Target, a DUF2200 domain-containing protein from Candidatus Cryptobacteroides sp.: MAVNIFEMAFAKVYPCLIAKAERKGRTRDEVLLVTSWMTGYSPEQLEEMLLSDATYGQFLSGAPAMNPARLDVRGKVCGVQVETIEDPMMRDLRTLDKLVDELAKGWTIEKITGKRI

Starting binder, a nanobody (VHH): EVQLVESGGGLVEAGGSLRLSCVASGLTSSIYGMAWFRQVPGQEREFVSHINSEDGTTYYADSVKGRFTISRDNAKNAMYLQMNELKPDDTAVYYCAALKSDSAFPFDPNEYSFWGQGTQVTVSS

The two are predicted to dock like this:
Amino acid sequence: MAVNIFEMAFAKVYPCLIAKAERKGRTRDEVLLVTSWMTGYSPEQLEEMLLSDATYGQFLSGAPAMNPARLDVRGKVCGVQVETIEDPMMRDLRTLDKLVDELAKGWTIEKITGKRI
Amino acid sequence: EVQLVESGGGLVEAGGSLRLSCVASGLTSSIYGMAWFRQVPGQEREFVSHINSEDGTTYYADSVKGRFTISRDNAKNAMYLQMNELKPDDTAVYYCAALKSDSAFPFDPNEYSFWGQGTQVTVSS
Repeated sequence: MAVNIFEMAFAKVYPCLIAKAERKGRTRDEVLLVTSWMTGYSPEQLEEMLLSDATYGQFLSGAPAMNPARLDVRGKVCGVQVETIEDPMMRDLRTLDKLVDELAKGWTIEKITGKRI
Repeated sequence: EVQLVESGGGLVEAGGSLRLSCVASGLTSSIYGMAWFRQVPGQEREFVSHINSEDGTTYYADSVKGRFTISRDNAKNAMYLQMNELKPDDTAVYYCAALKSDSAFPFDPNEYSFWGQGTQVTVSS
């Protein structure tokens, strides 16, 4: 049975993103904040989704206001060059992974959500 | 540049136990996590368990939770899977895998850069 991340529960997948940041001393709230910046979900909406049956695919496709600035996110996460990904849903999956990776590497929220050069 | 070697597979009666080992060699300082996957012929690899190398956080597939325990011995660069209360449905080739980068998706086999050869576990009724 193939693993399809988009069909997995948001409540199962998203805590792994939080843990990635927390291993480096960042906080759950910082992960929620960069997620909110990217997707337009409020932290409260994200917390409600963690208590629901929503899939990770529904989380991404149902975002109320995807930030166009997210398309300026570049670089590698887990060996994947984010800006080269052709499928928009997979690119959004890896974009959020990259934002969390940047938190883990010590970037400030201002740098993560600011204009990229 | 990382080599993984599994051992400990075999034939066991239902309800029995086995302990799998995976020893890593080479550039082992580049490993961020290790996992067990299993595969039945004609099916895709199934996530079994993962252990993070930095903080020791563990994850288990629902089908094995409570019966299997993953652990590590950093001094030996080894990872173990203690399998208790084995069922015929646990019959598979078990693979050791290792992450080159910290991953938010430890249950996805495509995240893993290094793989062992596999060890057969057969559970008879």

The site is largely helical. In the starting design, CDR3 covers the target's V3, I5, M8, V13, C16 and L17 and reaches L93, R94 and D97. Acidic binder residues pair with the target's K12, R23, K24 and R94. Numbering is sequential along each chain and follows no antibody scheme.

All structures and outcomes here come from computational prediction, and none from an assay. Each mutant is made from, and compared with, the working design, meaning the best so far.

## Mutant 1: D102G+P109L

With the starting design as the baseline, D102G+P109L sharply lowers predicted affinity. The binder's D102 forms a salt bridge with target R23, which glycine cannot do, and its P109 rests against target V3. The mutant cannot be placed reliably on the target, so its contacts are unknown and neither mutation can be singled out.

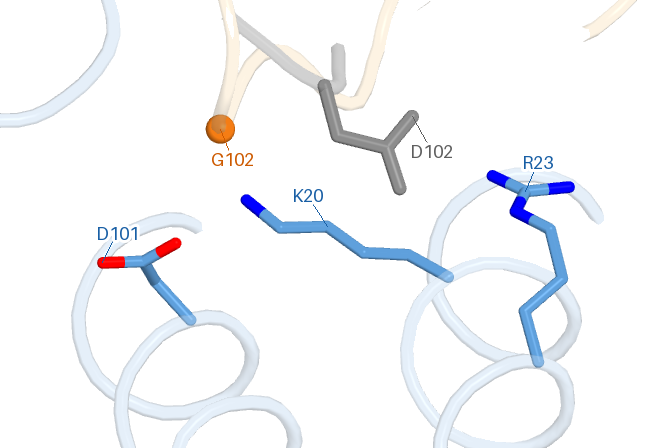
D102G near the target's K20, R23 and D101, with the old side chain in gray, the new in orange and target residues in blue. These views use one predicted model apiece and draw its polar contacts as dashes; only those that persist from model to model count as bonds in the text.

## Mutant 2: S101T+F107K

S101T+F107K is predicted to be highly unfavorable for binding. The binder's S101 only grazes target C78, whereas F107 lies against target M8 and V13. No dependable complex emerges. Lysine would bring a charge onto this nonpolar patch, a plausible cost, although threonine may contribute too.

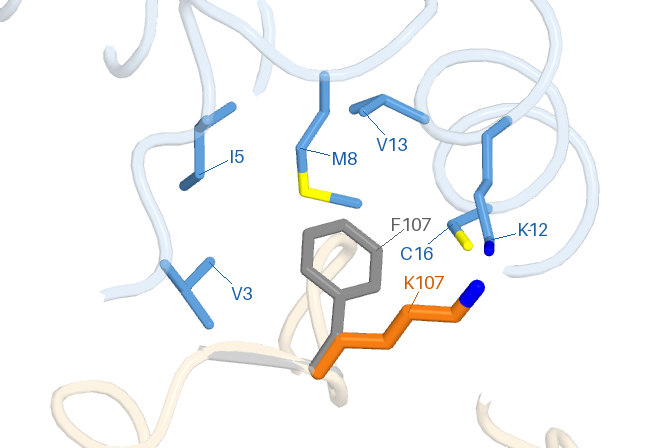
F107K, overlaid on the earlier design's pose, with target V3, I5, M8, K12, V13 and C16.

## Mutant 3: A104G+P109T

According to the prediction, A104G+P109T binds about as well as the working design, and it is not adopted. Glycine gives up alanine's packing against target L17, and threonine loses proline's contact with V3. Possibly in compensation, the binder's F105 trades target R94 for L17, and its E111 gains C78. Neither original side chain appears essential.

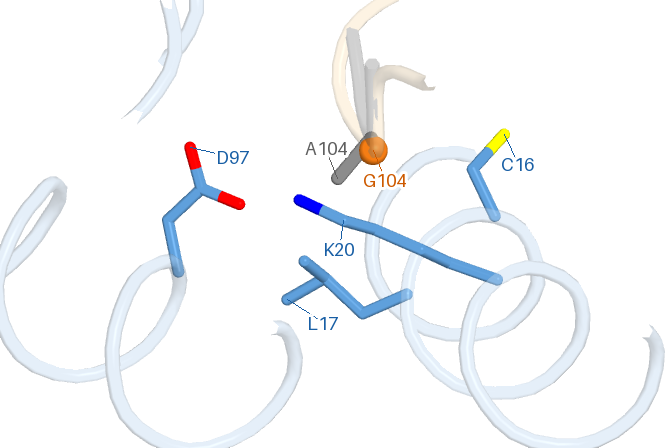
A104G with target C16, L17, K20 and D97.

## Mutant 4: N52Y

The N52Y mutant engages the target less strongly than the working design in the model and is set aside. Tyrosine lies against target R23, as asparagine does, but the binder's D55 loses its salt bridge to that arginine. The large ring may disturb the pairing, at a cost that a new backbone hydrogen bond between binder D102 and target K20 does not repay.

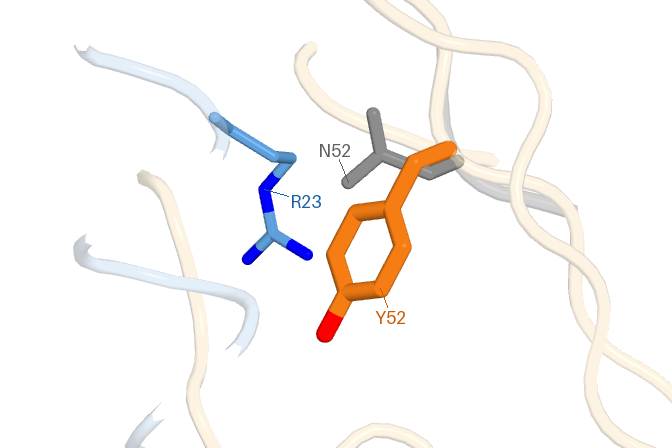
N52Y beside target R23.

## Mutant 5: S101H

The S101H mutant is expected to bind far more avidly, and it becomes the working design. Where serine just brushes target C78, the histidine ring packs against it, probably filling space left open by the smaller residue. The binder's E54 also settles against target R23, and D102 gains the backbone hydrogen bond to K20, this time with the D55 salt bridge intact.

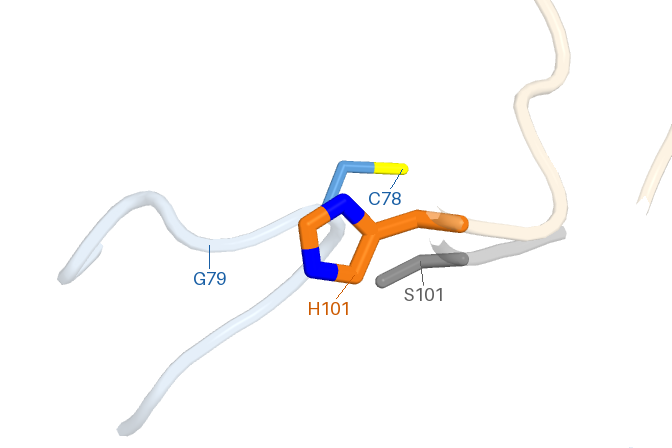
S101H beside target C78 and G79.

## Mutant 6: S53L+H101S

Relative to the working design, S53L+H101S greatly lowers predicted affinity, so H101 stays. Restoring serine thins the contact with target C78 and removes the hydrogen bond from binder D102 to target K20. Neither residue at binder position 53 touches the target consistently. Undoing the previous gain could explain the loss, though an indirect effect of leucine remains possible.

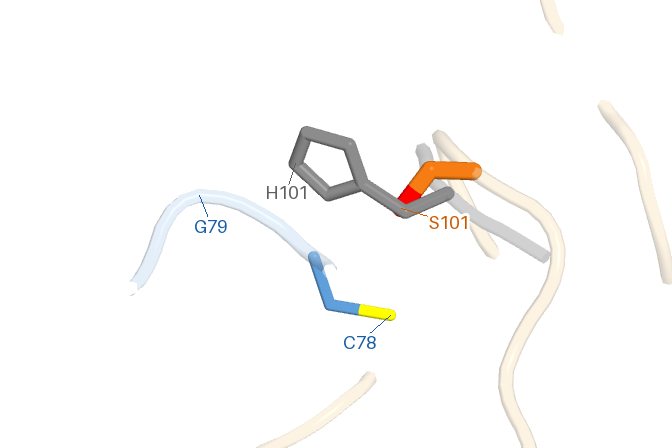
H101S beside target C78 and G79.

## Mutant 7: Y59G+S103Y

Y59G+S103Y is computed to be very unfavorable for binding. Glycine removes the binder's ring from target C16. At position 103, where serine skims target C78, tyrosine packs against R23 and makes a backbone hydrogen bond with it. The binder's N52, E54 and D55 all stop packing on that arginine, suggesting that tyrosine displaces them. New contacts from binder F105 and D108 do not make up the difference.

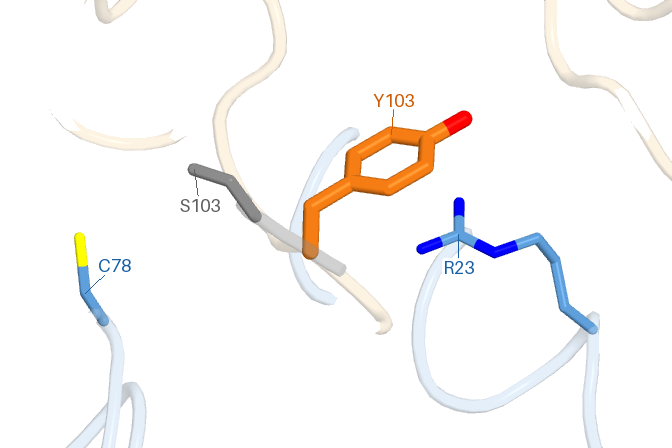
S103Y with target R23 and C78.

## Mutant 8: N52H

By prediction, N52H binds much as the working design does, and asparagine is retained. Histidine keeps the packing against target R23 and adds a hydrogen bond, with no evident benefit. Unlike the larger tyrosine, it leaves the binder's D55 salt bridge in place, which may be why it is tolerated.

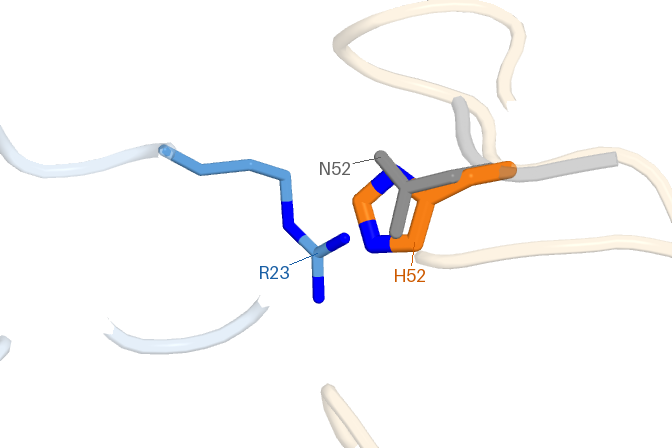
N52H beside target R23.

## Mutant 9: S103G+F107Q

The S103G+F107Q mutant is modelled as engaging the target far less strongly, with no trustworthy binding arrangement. In the working design, F107 covers target M8 and C16, while S103 makes only a glancing contact with C78. Polar glutamine probably suits the nonpolar patch poorly, but glycine could also loosen CDR3.

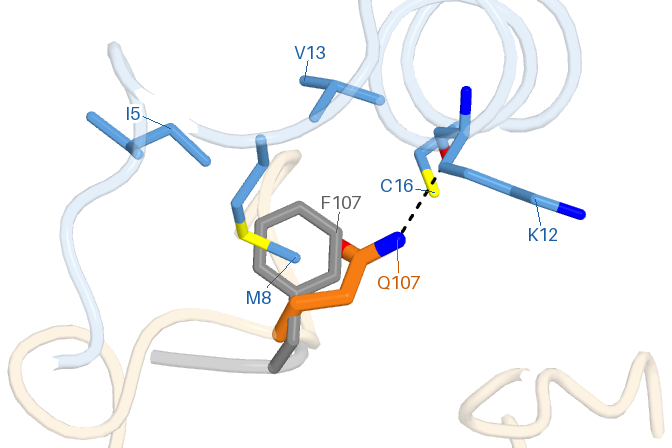
F107Q with target I5, M8, K12, V13 and C16.

## Mutant 10: Y59N+D102N

Y59N+D102N is expected to bind less avidly than the working design. The binder's N59 loses tyrosine's contact with target C16. N102 keeps the backbone hydrogen bond to target K20 and packs against it, but the neutral amide cannot form the salt bridge with R23. Either loss could account for the result.

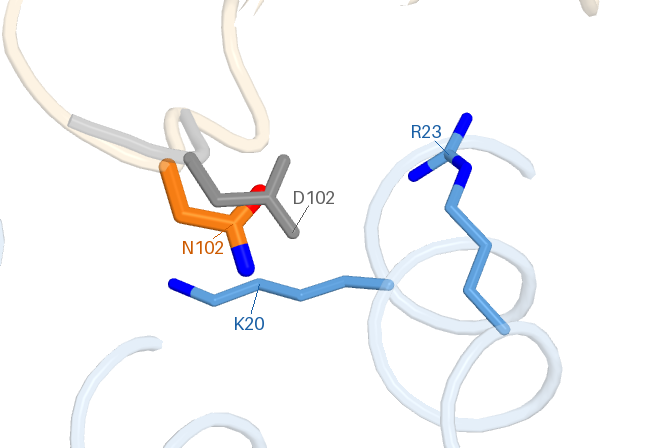
D102N with target K20 and R23.

## Mutant 11: T57I+D108L

Against the current baseline, T57I+D108L raises predicted affinity, and both mutations are carried forward. Leucine takes over aspartate's contacts with target V3 and I5, a better chemical match for these aliphatic residues, although binder P109 loses V3. Binder position 57 merely shifts a faint contact from target R23 to A19. Leucine is therefore the likelier contributor, but it is not tested alone.

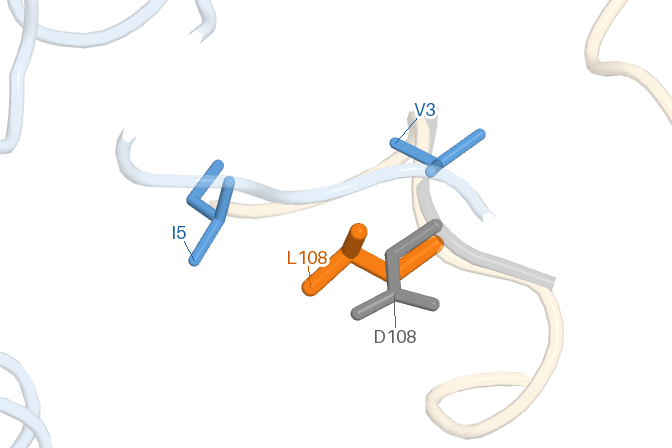
D108L with target V3 and I5.

## Mutant 12: N52D+D55G

N52D+D55G is strongly unfavorable for predicted binding. Glycine abolishes both the packing and the salt bridge of binder D55 with target R23. The new D52 hardly reaches the arginine, so the relocated charge appears to be no substitute. Binder E54 also loses its salt bridge to target K24, and Y60 and F107 lose contacts with target K12, outweighing a new contact between F107 and target I5.

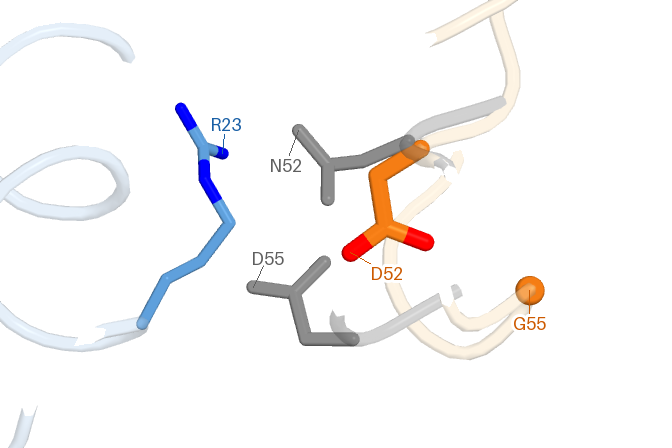
N52D and D55G near target R23, with the previous binder overlaid on the new pose.

## Mutant 13: I57R+P106I

According to the prediction, I57R+P106I binds better, and it becomes the working design. In place of isoleucine's faint contact, the binder's R57 packs against target A19 and forms a salt bridge with E22, despite lying near the like-charged R23. I106 maintains proline's nonpolar contact with target C16. The salt bridge is a reasonable explanation, but the two mutations are not separated.

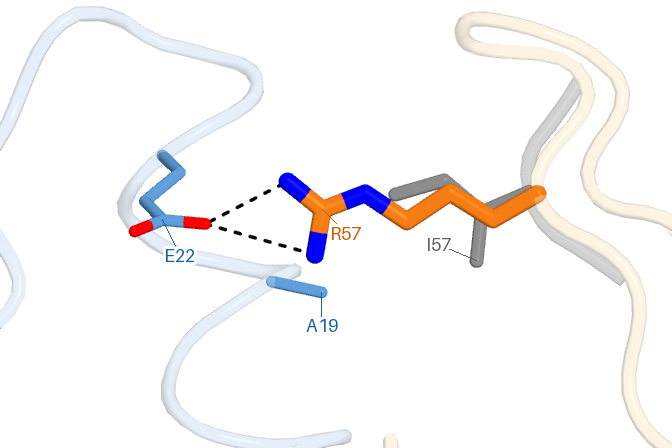
I57R with target A19 and E22.

## Mutant 14: H101V+F105L

In the model, H101V+F105L engages the target less strongly than the working design and is not kept. Valine still packs against target C78. The binder's F105 spans target I5, V13, L93, R94 and D97, whereas leucine retains only R94. The smaller side chain probably underfills this pocket, though losing histidine may matter as well.

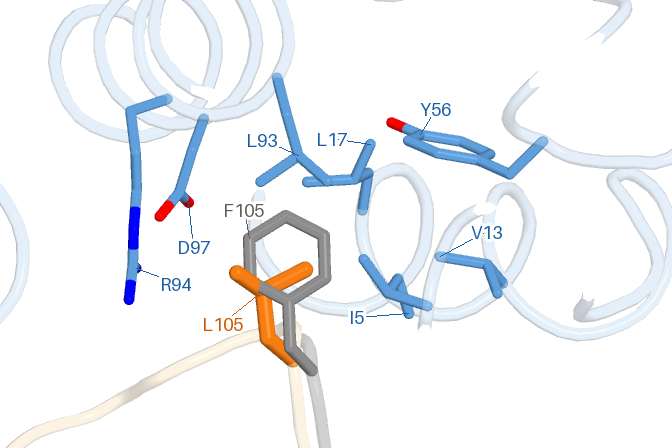
F105L with target I5, V13, L17, Y56, L93, R94 and D97.

## Mutant 15: E54D+S103W

The E54D+S103W mutant is expected to bind far less avidly, and its position on the target is uncertain. The binder's E54 lies against target R23 and pairs with K24, which the shorter aspartate may fail to reach. Tryptophan adds considerable bulk where serine lightly touches target C78. Both explanations are conjectural.

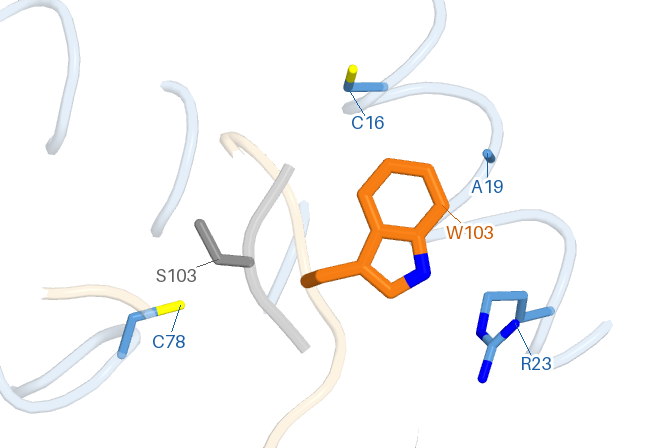
S103W with target C16, A19, R23 and C78.

## Mutant 16: F107I

Compared with the working design, F107I steeply lowers predicted affinity. Isoleucine meets the same target residues as phenylalanine (M8, K12, V13 and C16), so the local contacts do not explain the drop. Farther away, binder N52, E54 and D55 stop packing on target R23, while R57, A104 and F105 gain contacts. The flat ring may seat the binder in a way that a branched side chain cannot.

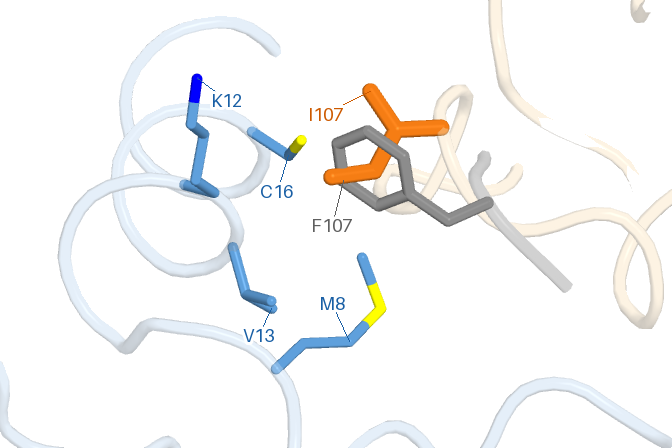
F107I with target M8, K12, V13 and C16.

## Mutant 17: D55E+D102S

D55E+D102S is predicted to be very unfavorable for binding and yields no reliable complex. It alters both binder residues that form salt bridges with target R23. Serine removes one charge, and glutamate extends the other by a methylene group, possibly spoiling the pairing geometry.

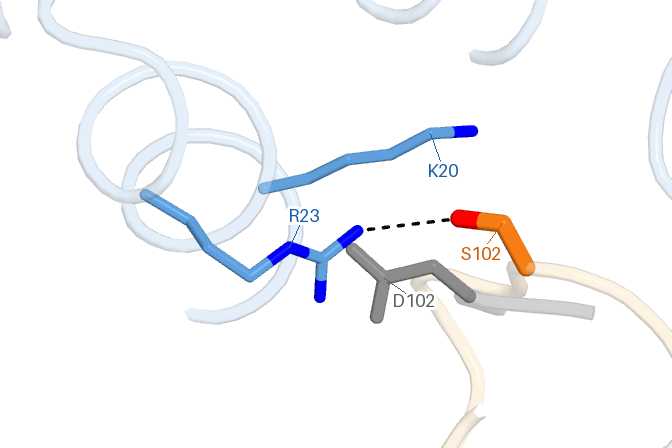
D102S with target K20 and R23.

## The best design and what the target favors

The best design is mutant 13, which carries T57R+S101H+P106I+D108L and is predicted, with a confidently modelled interface, to bind far better than the starting nanobody.

Final sequence: EVQLVESGGGLVEAGGSLRLSCVASGLTSSIYGMAWFRQVPGQEREFVSHINSEDGRTYYADSVKGRFTISRDNAKNAMYLQMNELKPDDTAVYYCAALKHDSAFIFLPNEYSFWGQGTQVTVSS

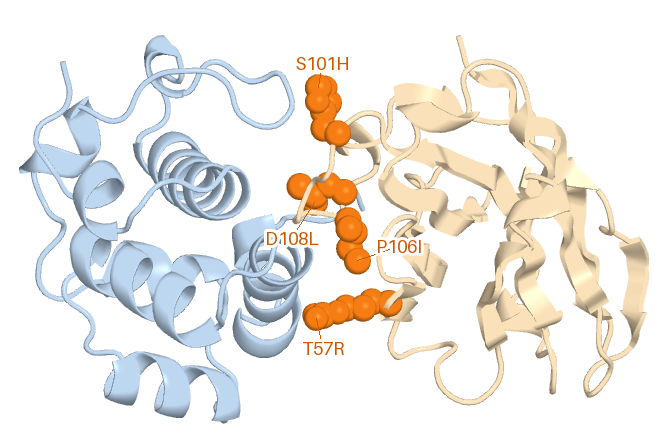
The final complex, with the target in pale blue, the binder in pale orange and side chains that differ from the start as orange spheres.

The predictions favor an aromatic core in the binder's CDR3. F107 covers target M8, K12, V13 and C16, and F105 fills the pocket around I5, V13 and L93. Histidine at 101, against target C78, gives the only gain traced to a single mutation. Nonpolar residues suit the flanks, with L108 on target V3 and I5, and I106 and Y59 on C16, although this evidence comes from double mutants.

The predictions also favor complementary charges around that core. Binder D55 and D102 pair with target R23, E54 with K24, and R57 with E22. Position 52 accepts asparagine or histidine, and positions 104 and 109 tolerate some change.

The clearest changes to avoid are tyrosine at binder position 52 and replacement of F107, even by hydrophobic isoleucine. Double mutants also argue against shrinking F105 or Y59, replacing S103, or altering the acidic residues around target R23 and K24.